A nanobody on a cupin domain, read one side chain at a time

The surface we want to cover is a patch on a cupin type-2 domain-containing protein. It is greasy in the middle and charged around the rim, so a binder has to satisfy both characters at once. Our binder is a nanobody, a single antibody domain that reaches its target mainly through three loops, CDR1, CDR2 and CDR3. Every structure and every outcome I describe is a model's computed view of the interface, not a laboratory measurement.

Here is the target, which may be one domain of a longer protein: METVELHPKGWGYEKWIVNTDEYCGKLLFFEEGKRCSWHYHKLKDETFYLQSGKMLLYYGDSDDLNLAKDRILEPGDKFHIYRGLRHQMVAVEPSELFEFSTQHFEDDSYRVIKGD

And here is the nanobody we start from: QVQLVESGGGLVRPGGSLRLSCAASGSIYRFLSMGWYRQAPGKQRELVARIYKNGVTKYADSVKGRFTISRDNAKNAVYLQMNSLKPEDTAVYYCNAEDLLDPDIEYWGQGTQVTVSS

Predicted complex (target, then binder):
């Protein structure tokens, strides 16, 4: 029996379910009104799946958040975050978001604007 | 320096309506969201309604179906239409805005009194 790592964040927490050299799975919990950083990855390719709650996703190919497109995610929605895509999640309600990705590396997060 | 100025508060009978306005001194495109909070004497400040940059709204359960938040981007203003007012809606109502670029930065108005009584 293996223990899931729990990583506190200013916006909630992450549960690190699996991280191998072939794939990674995480559960991200966001408190109401909280947001992660506006950031991108150079190595990670990932898909978000919203399990519960309601989230506002900002995304774009430039560092300028004012130019970002947006998408509402409701339970059952998914969204592909390709390499280099800047993105930020904002929780309209308390939200559970699954991340399915390639391997996670700690130095692969390029934060342009900090989150909560 | 961003300033938020509320207006439209006052005294109203139960069942009545009021419309609150909040004018920002600059472009509201700089905000992730704008909203209304309220605080009654001896109680904690609570969220009433919030509207996000893309138009998504959030309401407290106690006001759903009675209150409507909206905004006018050209006028840099947000509004709260309050219908079917109850004595428990009596509070100081505050306009709030969250900065788009820095989550540590919030802006607050000075508040406007709403009193619902016979």
């Amino acid at each position: 029996m293996e223990t899931v790592e729990l990583h506190p964040k200013g916006w909630g927490y992450e549960k690190w379910i699996v991280n191998t050299d072939e794939y990674c799975g995480k559960l991200l919990f966001f408190e109401e009104g909280k947001r992660c950083s506006w950031h991108y990855h150079k190595l990670k390719d990932e898909t978000f799946y919203l399990q519960s709650g309601k989230m506002l996703l900002y995304y774009g190919d430039s560092d300028d958040l004012n130019l970002a497109k947006d998408r509402i995610l409701e339970p059952g929605d998914k969204f592909h975050i390709y390499r280099g895509l800047r993105h930020q999640m904002v929780a309209v309600e308390p939200s559970e978001l699954f991340e399915f990705s390639t391997q996670h590396f700690e130095d692969d997060s390029y934060r342009v604007i900090k989150g909560d | 320096q961003v300033q938020l100025v509320e207006s439209g508060g006052g005294l109203v009978r139960p069942g009545g309506s009021l419309r609150l306005s909040c004018a920002a001194s600059g472009s509201i495109y700089r905000f992730l969201s704008m909203g209304w909070y309220r605080q009654a004497p001896g109680k904690q400040r609570e969220l009433v309604a919030r509207i996000y940059k893309n138009g998504v709204t959030k309401y407290a359960d106690s006001v759903k179906g009675r209150f409507t938040i909206s905004r006018d981007n050209a006028k840099n203003a947000v509004y709260l239409q309050m219908n079917s007012l109850k004595p428990e809606d009596t509070a100081v109502y505050y306009c709030n805005a969250e900065d788009l670029l820095d989550p540590d930065i919030e802006y607050w108005g000075q508040g406007t009194q709403v009193t619902v009584s016979s």

Residues are counted straight along each chain, not by an antibody numbering scheme. On the target, the greasy part of the patch comes from L56, Y58, I72 and V90 on strands, V92 on a loop and L65 on a helix. Around them sit acidic E32, E93 and D70, and basic R35 and K114. In the starting model, the binder's CDR1 and CDR2 lie over the strands, while its CDR3 runs past R35 and L65 toward the target's tail at K114, G115 and D116. This starting nanobody is our first working design, and each variant is compared with the working design of its moment.

We begin in CDR3 with P103A. The P103A variant shows poorer predicted binding. In the working design, the binder's P103 rests against the target's R35, K114, G115 and D116. The model does not place A103 reliably, so its contacts can't be read. A likely reason is size: alanine is smaller and offers less surface to that tail. P103 stays.

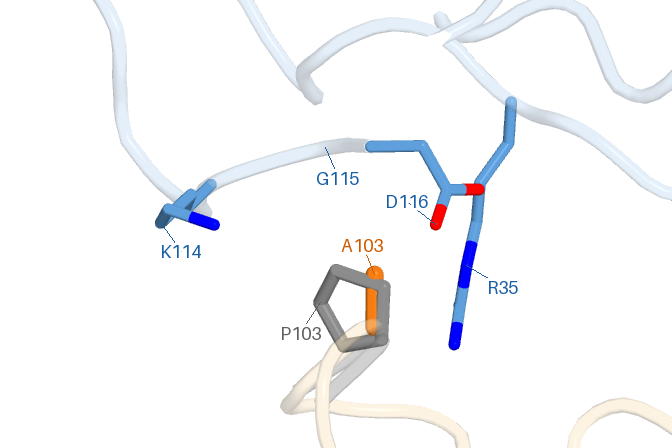
Close-up of P103A, with the old side chain in gray, the new one in orange and target residues R35, K114, G115 and D116 in blue. Each close-up shows one of several predicted models, with close polar atoms joined by dashes; the text counts only contacts that most of the models share.

Next, R30S in CDR1. Carrying R30S, the binder is predicted to bind better than the working design. R30 has no lasting contact with the target, whereas S30 forms a hydrogen bond with the target's N66. Serine is small and polar, which probably suits a polar neighbor like asparagine. S30 is carried forward.

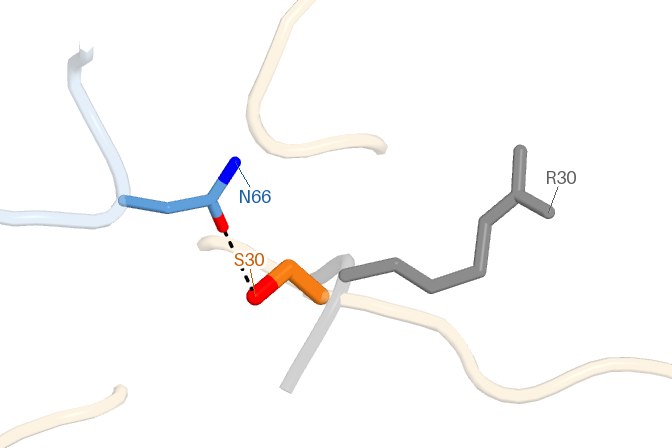
Close-up of R30S, with target residue N66.

Now two edits together, K58F in CDR2 and L101Y in CDR3. In comparison to the working design, the binder carrying both shows a large predicted gain in affinity for the target. K58 only grazes E32, V92 and E93, while F58 lies firmly against all three. At the other site, L101 touches L65, and Y101 touches I113 instead. The binder's R50, which is not edited, also gains a salt bridge with E32. The ring of F58 plausibly makes better use of V92 than lysine does, but with two edits at once we can't divide the credit. Both are carried forward.

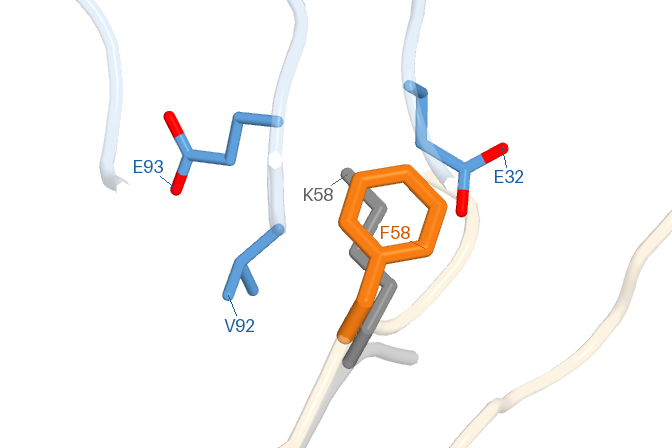
Close-up of K58F, with target residues E32, V92 and E93.

Staying in CDR3, we take D104F. With D104F, the binder is predicted to hold the target far less firmly. D104 makes a salt bridge with the target's K114, and the model finds no reliable position for F104. Phenylalanine carries no charge, so it cannot replace that ionic pairing, which may be much of the problem. D104 stays.

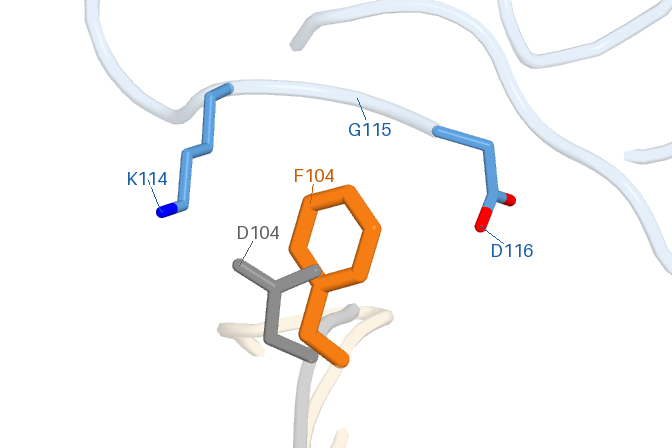
Close-up of D104F, with target residues K114, G115 and D116.

The next edit is L100A, also in CDR3, and its predicted binding is about unchanged relative to the working design. L100 does two things: its backbone hydrogen-bonds to R35, and its side chain touches L65. A100 keeps the first and loses the second. Elsewhere, K53 meets Y58 and Y101 hydrogen-bonds to N66, while P103 loses its contact with R35. These shifts may offset one another. With no clear gain, L100 stays.

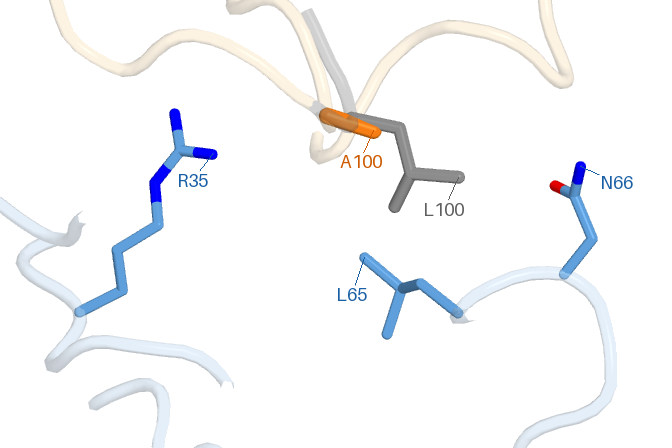
Close-up of L100A, with target residues R35, L65 and N66.

The same position again, now with L100R. The L100R variant shows far poorer predicted binding. Where L100 has its backbone bond to R35 and its contact with L65, R100 has no lasting contact with the target at all. Arginine is long and positively charged, probably a poor match for a spot beside greasy L65 and another positive charge, R35. L100 stays.

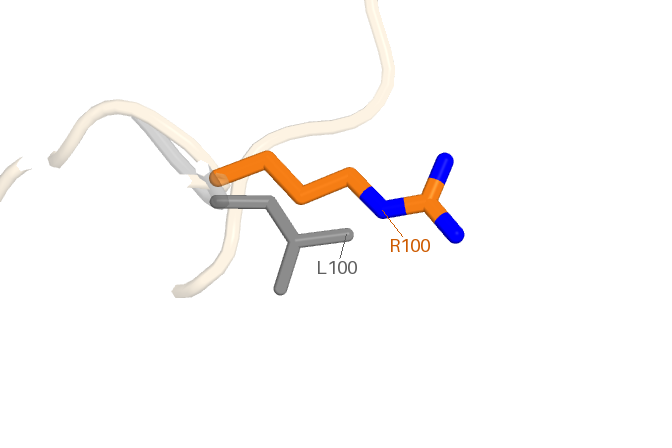
Close-up of L100R, with the old binder laid onto the new pose; no target residue is close enough to be drawn.

Over to CDR2 and Y52F, which removes a single hydroxyl group. Carrying Y52F, the binder is predicted to bind worse than the working design. Yet Y52 and F52 touch the same target residues, L56, V90 and V92, and Y101 even picks up a hydrogen bond with N66. The contacts don't explain the loss. Y52 stays.

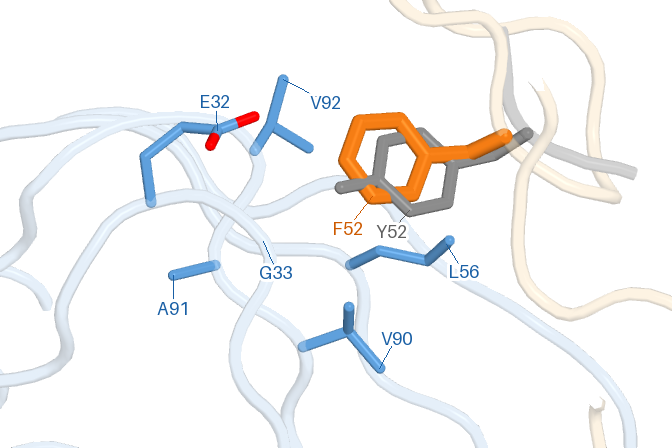
Close-up of Y52F, with target residues E32, G33, L56, V90, A91 and V92.

The reverse kind of edit comes next, F58Y, which adds a hydroxyl. In comparison to the working design, the binder carrying F58Y shows essentially no predicted change in affinity for the target. F58 and Y58 both lie against E32, V92 and E93. Each has an aromatic ring, and that shared feature may be what counts here. F58 stays.

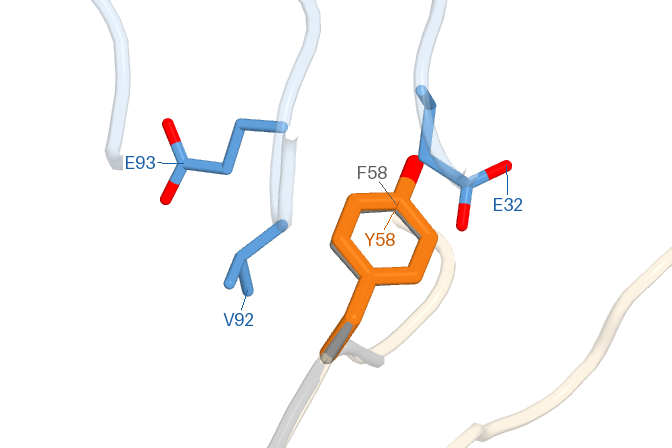
Close-up of F58Y, with target residues E32, V92 and E93.

In CDR1, we turn to L32T. With L32T, the binder is predicted to hold the target less firmly. L32 sits on R35, Y58 and V90 of the target. T32 makes only slight contact with R35 and Y58 and loses V90. Threonine is smaller and more polar than leucine, so it likely gives less to a greasy surface. L100 gains a contact with N66, and P103 loses one with R35. L32 stays.

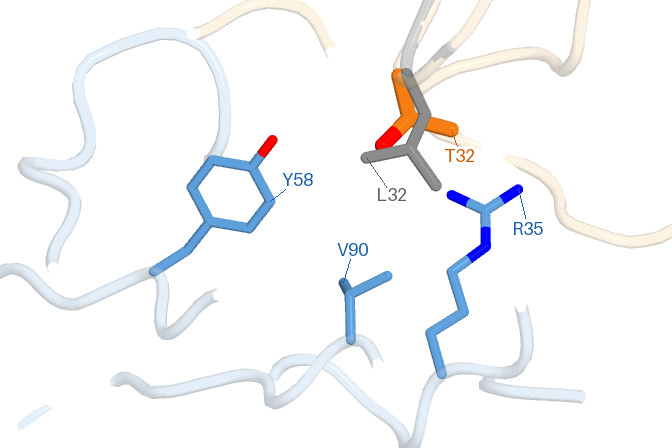
Close-up of L32T, with target residues R35, Y58 and V90.

Another pair, both in CDR2: N54K and F58K. Their predicted binding is much weakened relative to the working design. N54 touches L56 and D70 and hydrogen-bonds to D70; K54 keeps only a contact with D70. F58 gives up its firm hold on E32, V92 and E93 for the light touch of K58, and the salt bridge between R50 and E32 disappears. New contacts from V56 to L56 and from D102 to K114 evidently don't compensate. Losing the aromatic ring may contribute, but the two edits can't be separated. N54 and F58 both stay.

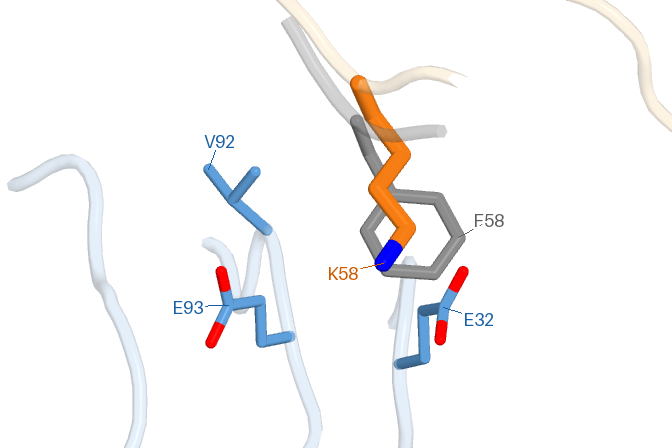
Close-up of F58K, with target residues E32, V92 and E93.

Back at position 100, the edit is L100F. The L100F variant shows better predicted binding. F100 keeps the backbone hydrogen bond to R35 and the contact with L65, and adds one with Y58. Y101 now touches L65 and hydrogen-bonds to N66, while N54 lets go of L56. The larger, aromatic side chain probably covers more of the greasy surface than leucine can. F100 is carried forward.

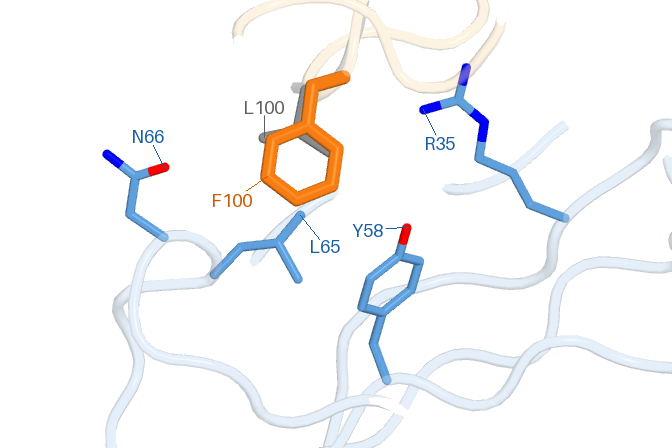
Close-up of L100F, with target residues R35, Y58, L65 and N66.

Two edits again, L32F in CDR1 and V56T in CDR2. Carrying both, the binder is predicted to bind far worse than the working design. At the edited positions the contacts look preserved: L32 and F32 both meet R35, Y58 and V90, and V56 and T56 both meet I72 and V92. The losses lie in CDR3, where F100 leaves Y58 and Y101 leaves L65. N54 regains L56, and D102 pairs with K114. The bulkier ring at 32 may disturb its neighbors, but this pair can't tell us which edit matters. L32 and V56 stay.

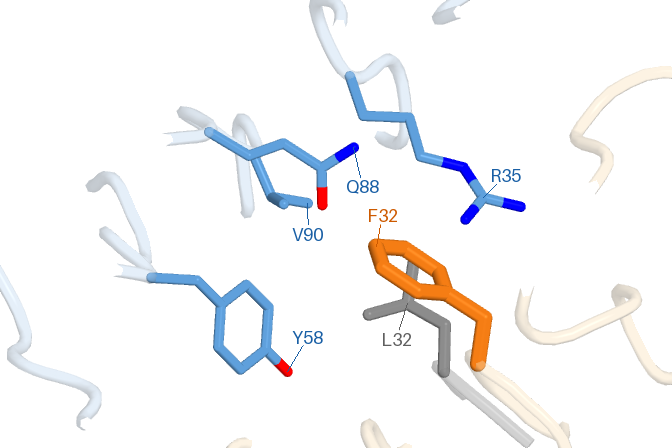
Close-up of L32F from the variant that also carries V56T, with target residues R35, Y58, Q88 and V90.

Now L32F by itself. In comparison to the working design, the binder carrying L32F shows a predicted loss of affinity for the target. F32 holds R35 and V90 but not Y58. Again F100 loses Y58 and Y101 loses L65, while N54 gains L56 and F100 gains N66. Phenylalanine is bulkier than leucine, and a crowded fit would be consistent with these shifts. L32 stays.

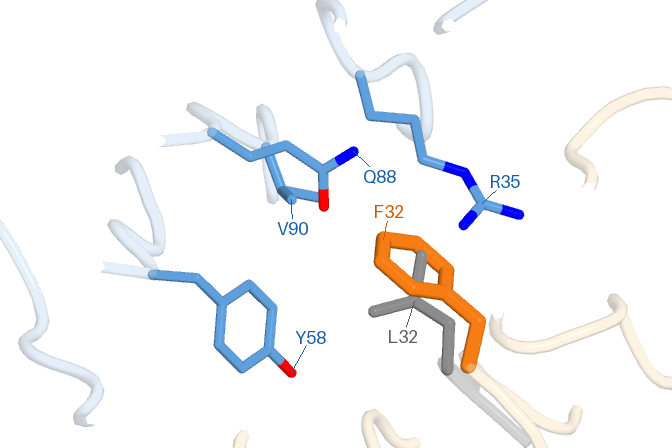
Close-up of L32F as a single edit, with target residues R35, Y58, Q88 and V90.

And V56T by itself. With V56T, the binder is predicted to hold the target less firmly. T56 touches I72 and V92, just as V56 does, so the contact list shows no difference. Threonine is close to valine in size but more polar, which may cost something against two greasy residues. V56 stays.

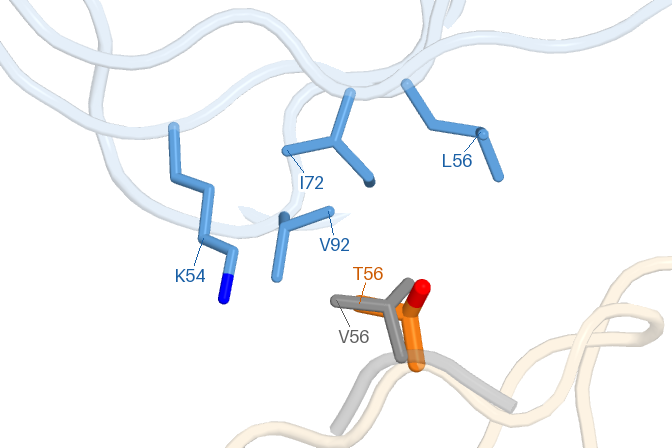
Close-up of V56T as a single edit, with target residues K54, L56, I72 and V92.

V56T returns with a partner in CDR1, Y29A. Predicted binding for the pair is weakened relative to the working design. Neither Y29 nor A29 has a lasting contact with the target, and T56 again matches the contacts of V56. V56T alone already gives a loss of this kind, so nothing here clearly points to Y29A. Y29 and V56 stay.

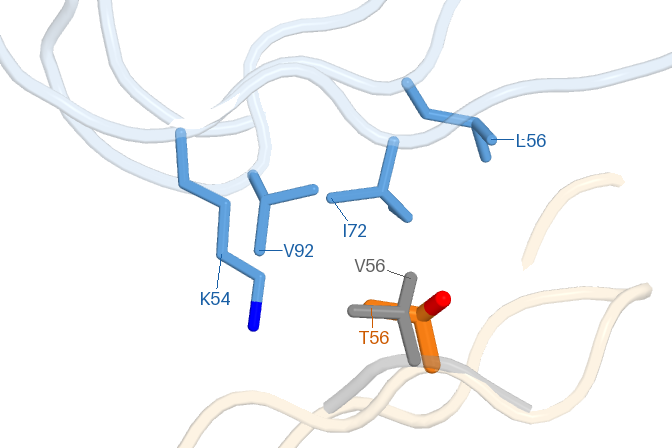
Close-up of V56T from the variant that also carries Y29A, with target residues K54, L56, I72 and V92.

The next pair is R50Y in CDR2 and Y101R in CDR3. This variant shows far poorer predicted binding. R50 makes a salt bridge with E32, while Y101 touches L65 and hydrogen-bonds to N66. Neither Y50 nor R101 is placed reliably. Tyrosine lacks the positive charge that pairs with E32, a plausible part of the loss, though the two edits remain entangled. R50 and Y101 stay.

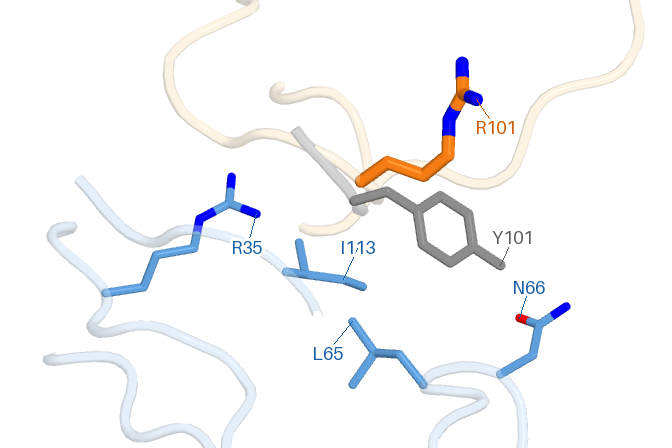
Close-up of Y101R, with the variant laid onto the earlier design's pose and target residues R35, L65, N66 and I113.

Position 29 comes up once more, with Y29N. Carrying Y29N, the binder is predicted to bind about like the working design. Neither Y29 nor N29 has a lasting contact with the target, so a small effect is unsurprising. Y29 stays.

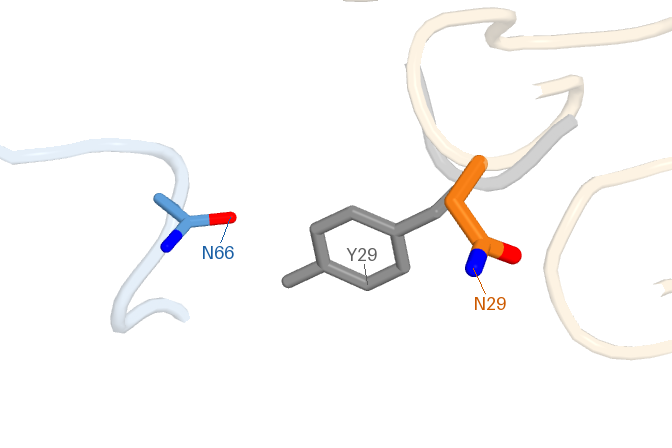
Close-up of Y29N, with target residue N66.

That leaves the variant that brought in L100F as the overall best. It differs from the starting nanobody by R30S, K58F, L100F and L101Y, and its predicted binding is far better than the start's. Its sequence is: QVQLVESGGGLVRPGGSLRLSCAASGSIYSFLSMGWYRQAPGKQRELVARIYKNGVTFYADSVKGRFTISRDNAKNAVYLQMNSLKPEDTAVYYCNAEDFYDPDIEYWGQGTQVTVSS

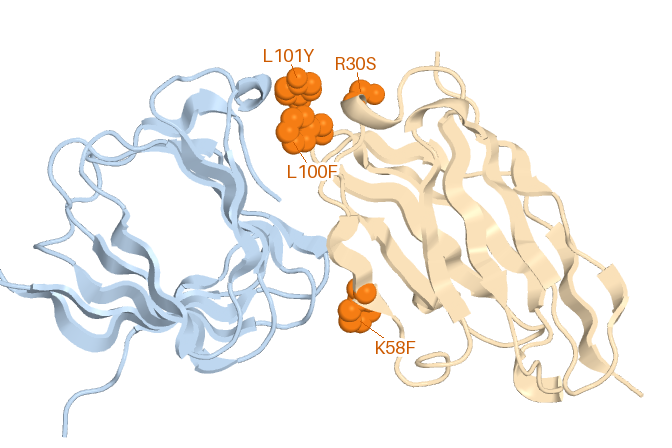
The whole final complex, with the target in pale blue, the binder in pale orange and the side chains that differ from the start as orange spheres.

So what does this target want from a binder? Over the greasy strands, the predictions favor leucine at 32, where both smaller, polar threonine and bulkier phenylalanine do worse. They favor valine at 56 over threonine, and tyrosine at 52 over phenylalanine, though the contacts don't say why the hydroxyl at 52 helps. At 58, phenylalanine and tyrosine are predicted to serve equally well. Lysine looks weaker there, but it was only ever exchanged alongside another edit.

In CDR3, position 100 wants a greasy side chain, ideally a large aromatic one. Alanine roughly matches leucine, phenylalanine improves on it, and arginine is the choice to avoid. Next to it, tyrosine at 101 reaches L65 and N66 in the final model, but its own contribution was never isolated.

At the rim, charge should answer charge. Aspartate at 104 faces K114, and replacing it with phenylalanine is predicted to be very costly. Arginine at 50 faces E32, though it was tested only together with a change at 101. Proline at 103 is favored over alanine against the target's tail, and serine at 30 over arginine near N66. Position 29 appears free to vary, at least to asparagine. Asparagine at 54 remains an open question, since it changed only together with 58.